User: The target is an addiction module antitoxin from Actinomycetes.

Target sequence: MSSTYRTVFRPEAQAELRKAPRDMALRILVKLTERETDPLGYNTTALVSQPDRRRLRVGDYRVIYTIDEGELTVWVVRVGHRSTVYDT

Starting minibinder: QKELDRALRRLARALESGELERQLDERFKNDPDNRPLYPFLKAQLKKAKRAAKNERSWRHFQEDAAWIEDQMDADDKEIYREFRSMLRKAMKSQ

Computed backbone of the complex, before any changes:
């Protein structure tokens, strides 16, 4: 992990981000910016059942993403409250 | 384009000097109503600093910034446009 990644939201995650409270959406964007130089680092864990997916915790929200090392892209696949983000 | 490359070098110098961060800090120093925007804009400034290294990364930054702006409500959008204008002004000749 010696490169800087670009964060791109998949369409479902875009819609989920728009539904989040304003202050939370901004916090999520800040935390993702911090991960662009260390997408495996602090406050992230691999999902047990889907180890190519990682989870970033932001308050009561979770951001689920994958890392594309070839494209240097962090693909955000889900954004949601911890109580519902895993239901699909 | 050599003109864009020179503009990016001017922006990089302004970002490295801390002047743009000082302008941002002063703009929001006593503005508690915009508290979530302040840390977000500081993060955007750090992204701009990384992006100013070359034309490709700068193009991606501009595309992402346009997307972000489009998601914002009217009040936030106005402030974000001020931020983007600050970056553009730093790219112009002195």
């Amino acid at each position: 992990m010696s490169s800087t990644y670009r964060t791109v939201f998949r369409p479902e995650a875009q819609a989920e981000l728009r539904k989040a409270p304003r202050d939370m959406a901004l916090r999520i964007l800040v935390k993702l910016t911090e991960r662009e130089t260390d997408p495996l680092g602090y406050n992230t864990t691999a999902l047990v059942s889907q180890p190519d997916r990682r989870r970033l915790r932001v308050g009561d929200y979770r951001v689920i993403y994958t890392i594309d090392e070839g494209e240097l892209t962090v693909w955000v696949v889900r954004v949601g409250h911890r109580s519902t983000v895993y239901d699909t | 384009q050599k003109e864009l490359d020179r503009a990016l070098r001017r922006l990089a110098r302004a970002l490295e000097s801390g002047e743009l961060e000082r302008q941002l800090d002063e703009r929001f120093k006593n503005d508690p109503d915009n508290r979530p925007l302040y840390p977000f804009l500081k993060a955007q400034l750090k992204k701009a600093k990384r992006a100013a290294k070359n034309e490709r990364s700068w193009r991606h930054f501009q595309e992402d910034a346009a997307w972000i702006e489009d998601q914002m409500d009217a009040d936030d959008k106005e402030i974000y446009r001020e931020f983007r204008s600050m970056l553009r002004k730093a790219m112009k000749s002195q």

Model: Every structure and effect on binding described here comes from computation, not experiment.

User: What is the net effect on binding of giving the starting binder P36D/A51Y/Q71F?

Model: A predicted net gain, making this mutant the current lead. Binder Q71 hydrogen-bonds to target R18, whereas F71 lies against target L17, R18 and A25, plausibly burying more nonpolar surface. D36 trades proline's packing against target D23 and L26 for a salt bridge to target R22, despite the nearby negative charge of D23. Y51 reaches target E36 with a hydrogen bond that alanine cannot make. The credit cannot be divided among the three.

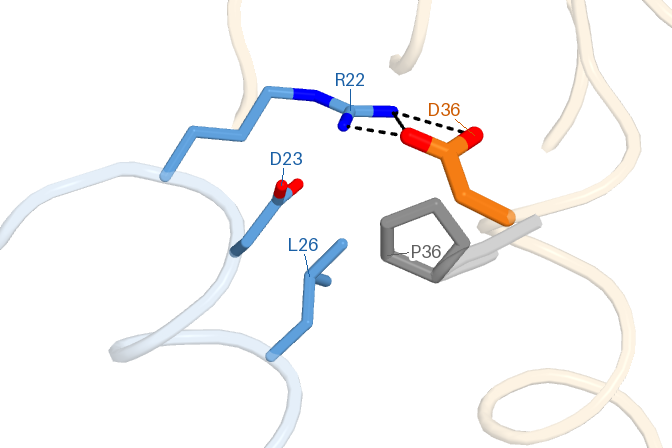
P36D beside target R22, D23 and L26, with the old side chain gray, the new one orange and target residues blue. Dashes in these pictures mark polar contacts in a single prediction; only those that persist from model to model count as bonds in the text.

User: Should I expect F40Y/R50V to leave binding intact, or change it?

Model: Expect a change, much for the worse. Y40 keeps phenylalanine's contacts with target L29 and V30 but loses target L26, and its hydroxyl may suit this nonpolar patch poorly. V50 gives up arginine's salt bridge to target E36 and contact with target T37. Either substitution could be responsible.

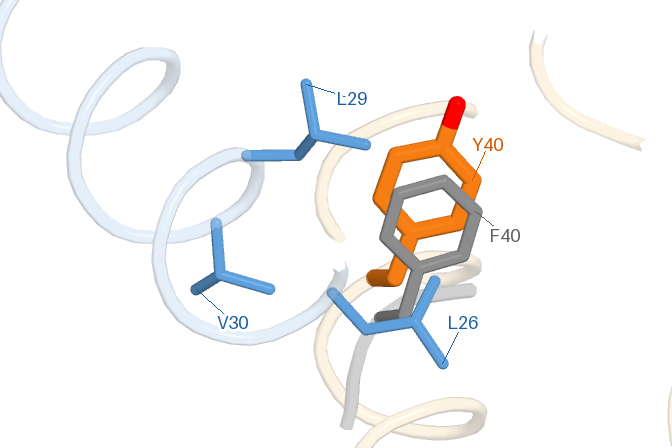
F40Y with target L26, L29 and V30.

User: Would swapping the current lead for its D33E/F40L mutant improve our hit?

Model: Yes, a predicted improvement, and both substitutions carry forward. The smaller L40 lets go of target L26 but holds target L29 and V30. Binder A43 and Q44 now meet target T33, so leucine may let the helix settle differently. Binder loop position 33 makes no steady contact before or after, though an indirect contribution is possible.

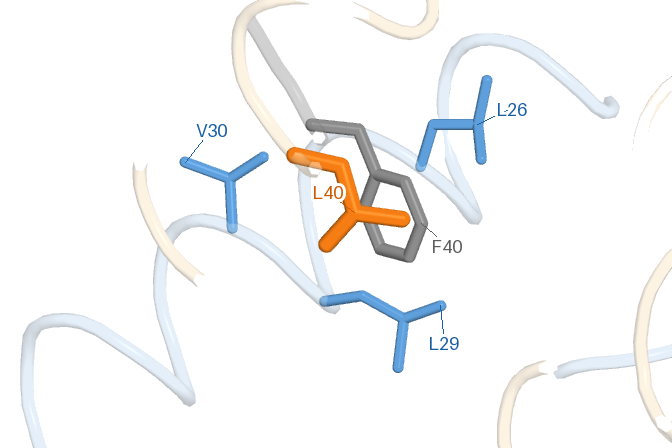
F40L with target L26, L29 and V30.

User: Evaluate D36N/L37Y/Q44E: better binder, worse binder, or equivalent?

Model: A far worse binder, as modelled. N36 replaces the salt bridge to target R22 with a hydrogen bond to target D23, and E44 loses glutamine's hydrogen bond to target T33. Y37 retains leucine's contact with target L26 and adds a hydrogen bond to target R22, apparently without compensating.

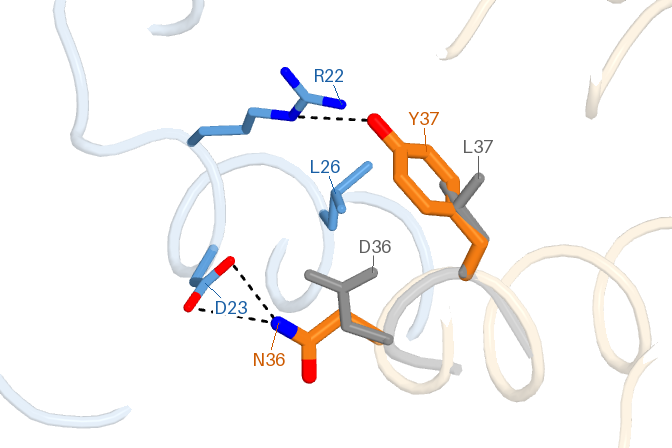
D36N/L37Y with target R22, D23 and L26.

User: What is the net effect of R50E/E63Y/F71V?

Model: A large predicted loss. E50 forfeits the salt bridge to target E36, while both Y63 and the unchanged binder D64 end up without bridges to target R6. The short V71 reaches only target R18, where phenylalanine also covers target L17, A25 and L29. Charge pairing and packing suffer together.

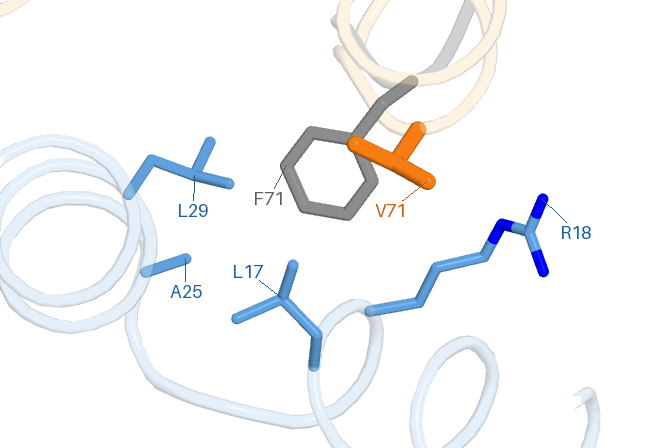
F71V with target L17, R18, A25 and L29.

User: Does L37Y/Q44S/F71Y leave binding intact, or change it?

Model: It changes predicted binding sharply for the worse. S44 loses the hydrogen bond to target T33. Y71 gains one to the backbone of target L17 but leaves target A25, and Y37 again bonds to target R22. This mutant shares L37Y and a lost Q44 bond with an earlier setback, making both suspects.

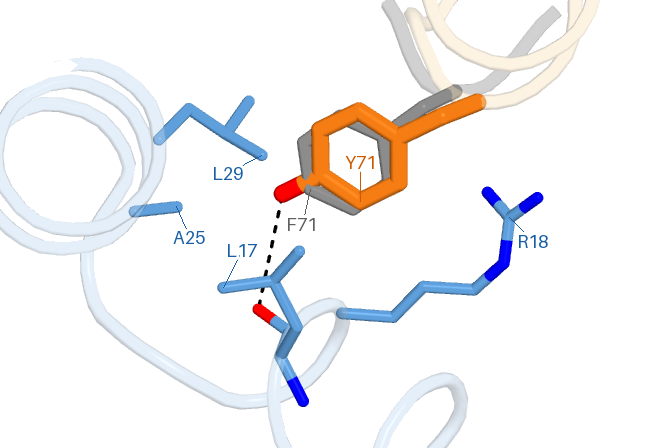
F71Y with target L17, R18, A25 and L29.

User: Would L40F/E63W/D64Y improve on the current lead?

Model: No, a major predicted setback. W63 and Y64 only graze the target, whereas the acids they replace both pair with target R6, so lost charge pairing is a likely cause. F40 regains target L26, but binder A43 and Q44 part from target T33.

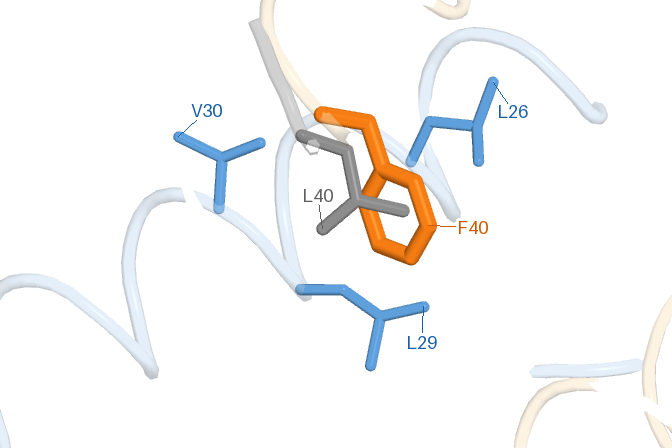
L40F with target L26, L29 and V30.

User: Is D36W/A43S better, worse, or equivalent?

Model: Worse, by prediction. W36 rests against target D23 and R27 instead of forming a salt bridge with target R22. S43 touches target T33 just as alanine does, which points tentatively to the lost bridge.

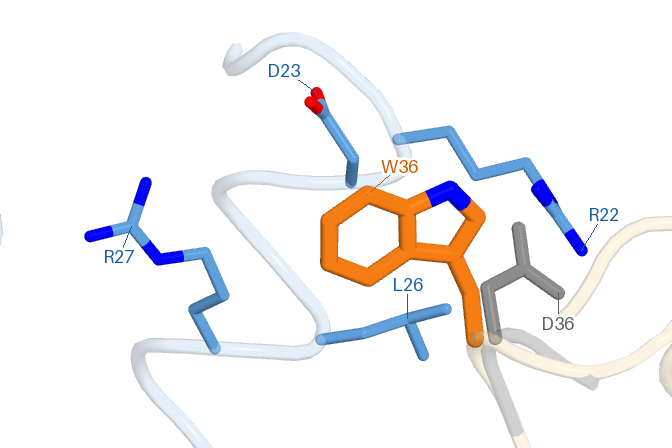
D36W with target R22, D23, L26 and R27.

User: What is the net effect of A43V/R50V?

Model: Essentially none is predicted, and the current lead stays. V43 adds target V30 to alanine's contact with target T33. V50 leaves target E36 and T37 for target T4. Either arginine's salt bridge is dispensable, or the new packing offsets its loss.

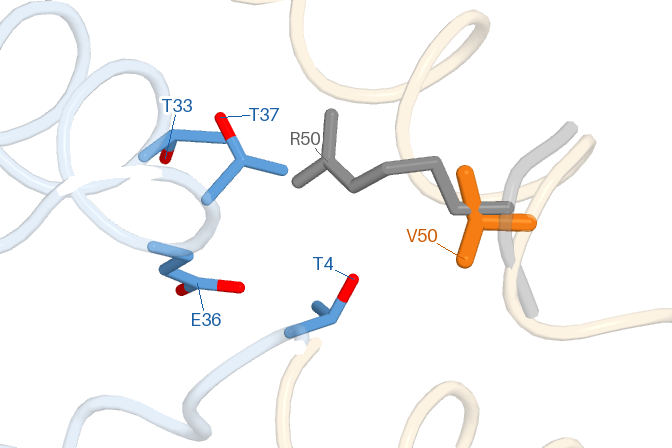
R50V with target T4, T33, E36 and T37.

User: Should I expect H60I/W67Q to change binding?

Model: Yes, for the better in the model, and this becomes the current lead. Binder W67 leans on target F9 and Q14; Q67 keeps the former contact and hydrogen-bonds to the backbone of target T7. Binder F71 now reaches target F9 and Q14, perhaps using room the tryptophan vacates. I60 touches target R6 as histidine does, and its share of the gain is unknown.

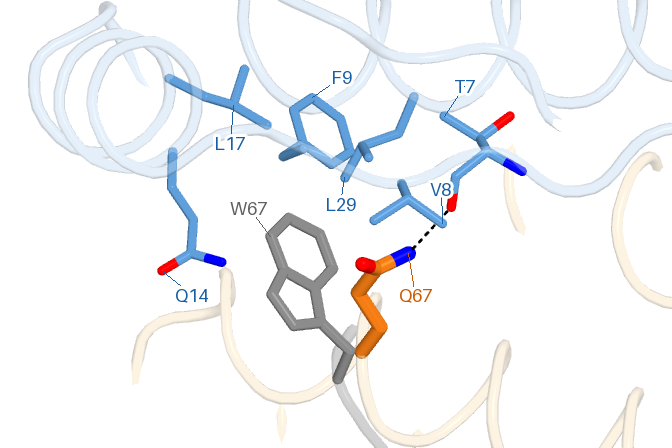
W67Q with target T7, V8, F9, Q14, L17 and L29.

User: Would switching to A43H/Q67L improve our hit?

Model: No, a large computed setback. L67 still meets target F9, but its side chain cannot hydrogen-bond to the backbone of target T7. The bulkier H43 adds contacts with target V30 and E34, yet binder Q44 loses its bond to target T33, possibly through crowding.

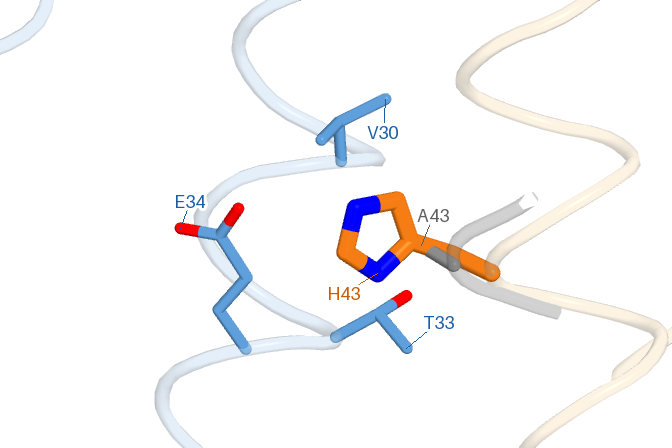
A43H with target V30, T33 and E34.

User: Evaluate D36G/L40Y/A43V: better, worse, or equivalent?

Model: A worse predicted binder. G36 has no side chain to pair with target R22. Y40 keeps leucine's partners, target L29 and V30, and V43 also reaches target V30, but binder F71 slips off target L29. The missing charge or the added bulk could explain the decline.

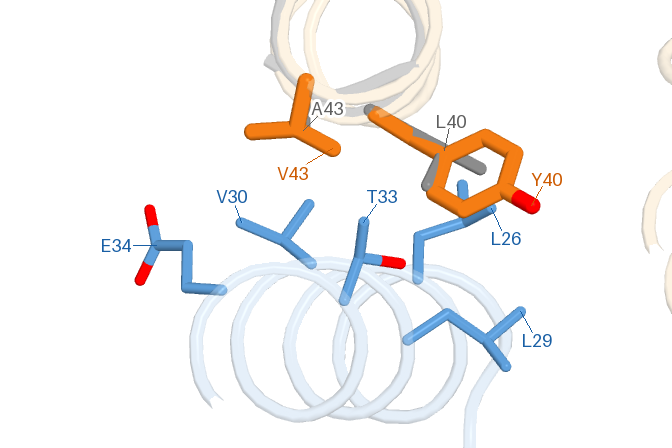
L40Y/A43V with target L26, L29, V30, T33 and E34.

User: What does I60N/F71Q do to binding overall?

Model: It brings a large predicted loss. Q71 retains target Q14 and L17 but gives up target F9, R18 and L29, suggesting that a polar amide fills this largely nonpolar site poorly. N60 adds a hydrogen bond to target R6, but its own effect cannot be separated out.

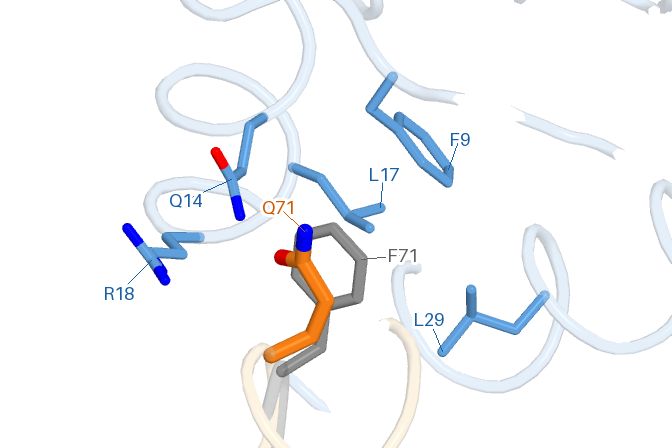
F71Q with target F9, Q14, L17, R18 and L29.

User: Would L37F/L40E leave binding intact?

Model: No, predicted binding becomes much worse. E40 abandons leucine's packing against target L29 and V30, instead touching target L26 and bonding to the backbone of target V30. A charge on this greasy patch is probably costly. F37 spreads from target L26 onto target R22, which loses its salt bridge to binder D36.

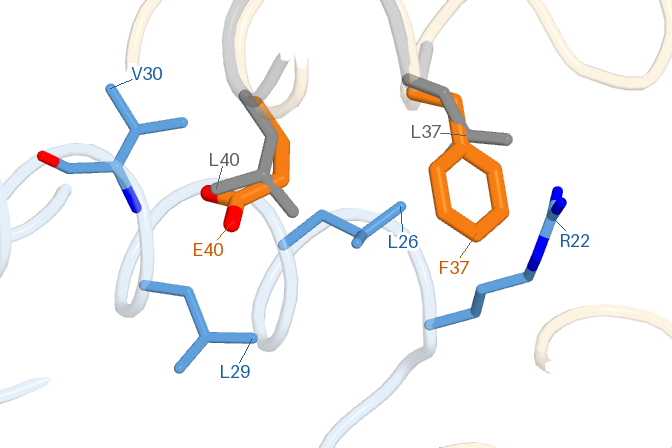
L37F/L40E with target R22, L26, L29 and V30.

User: Would D31S/D73T improve on the current lead?

Model: Yes, a modelled improvement, and both are kept. T73 sits against target R22, which aspartate only brushes. The backbone of binder E33 also bonds to that arginine, and binder I68 meets target L29. Binder position 31 has no steady target contact either way, so any contribution is probably indirect.

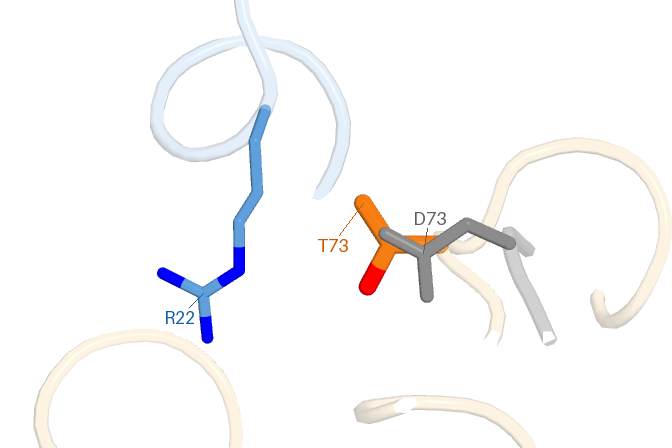
D73T with target R22.

User: Is F71I/D76N a better, worse, or equivalent binder?

Model: Worse, in the prediction. I71 keeps target F9, Q14 and L17 but loses target R18 and L29. Neutral N76 reduces a salt bridge with target R22 to a hydrogen bond, and binder T73 leaves that arginine. Both substitutions may contribute.

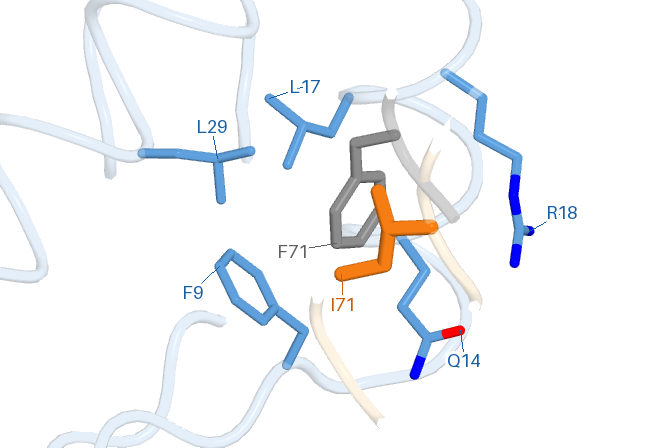
F71I with target F9, Q14, L17, R18 and L29.

User: What is the net effect of I60L/F71L?

Model: No appreciable effect is predicted, so the current lead stands. L60 touches target R6 as isoleucine does. L71 loses target L29 but preserves target F9, Q14, L17 and R18, suggesting that an aromatic ring is not essential here.

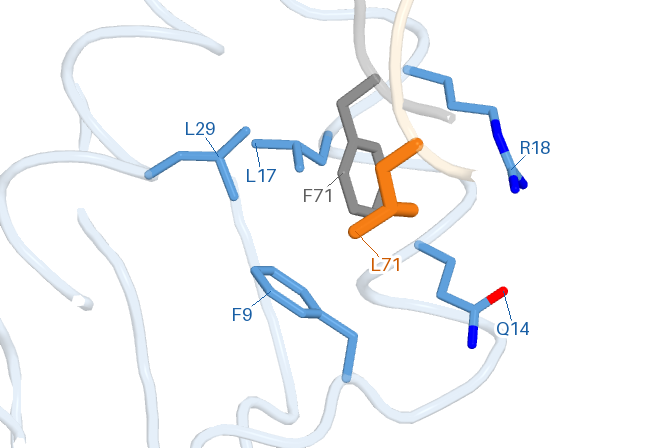
F71L with target F9, Q14, L17, R18 and L29.

User: Which design comes out best?

Model: The one carrying D31S/D33E/P36D/F40L/A51Y/H60I/W67Q/Q71F/D73T. It is predicted to bind far better than the start, with a confidently modelled interface.

Its sequence: QKELDRALRRLARALESGELERQLDERFKNSPENRDLYPLLKAQLKKAKRYAKNERSWRIFQEDAAQIEDFMTADDKEIYREFRSMLRKAMKSQ

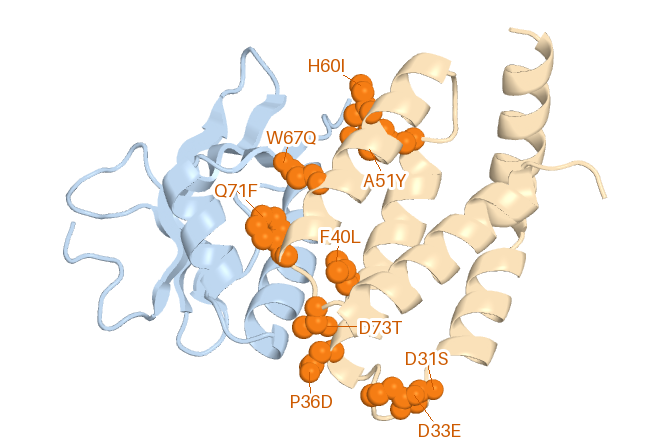
The final complex, with the target pale blue, the binder pale orange and side chains that differ from the start as orange spheres.

User: What does this target want from a binder?

Model: The predictions favor a nonpolar center flanked by charge pairs, though every mutant combines substitutions, so individual preferences are inferred. In the center, they favor binder L37 and L40 against target L26, L29 and V30, and phenylalanine or leucine at binder position 71 against target F9, Q14, L17 and R18.

Around it, binder D36 and D76 pair with target R22, binder E63 and D64 with target R6, and binder K47 with target E36. Glutamines at binder positions 44 and 67 supply hydrogen bonds to target T33 and the backbone of target T7, while binder T73 rests on target R22. Binder R50 appears more negotiable.

The predictions disfavor removing those acids or glutamines, placing aromatics at binder positions 37 or 40, putting a charge at 40, and making 71 small or polar. Extra hydrogen bonds elsewhere do not reliably make up for such changes.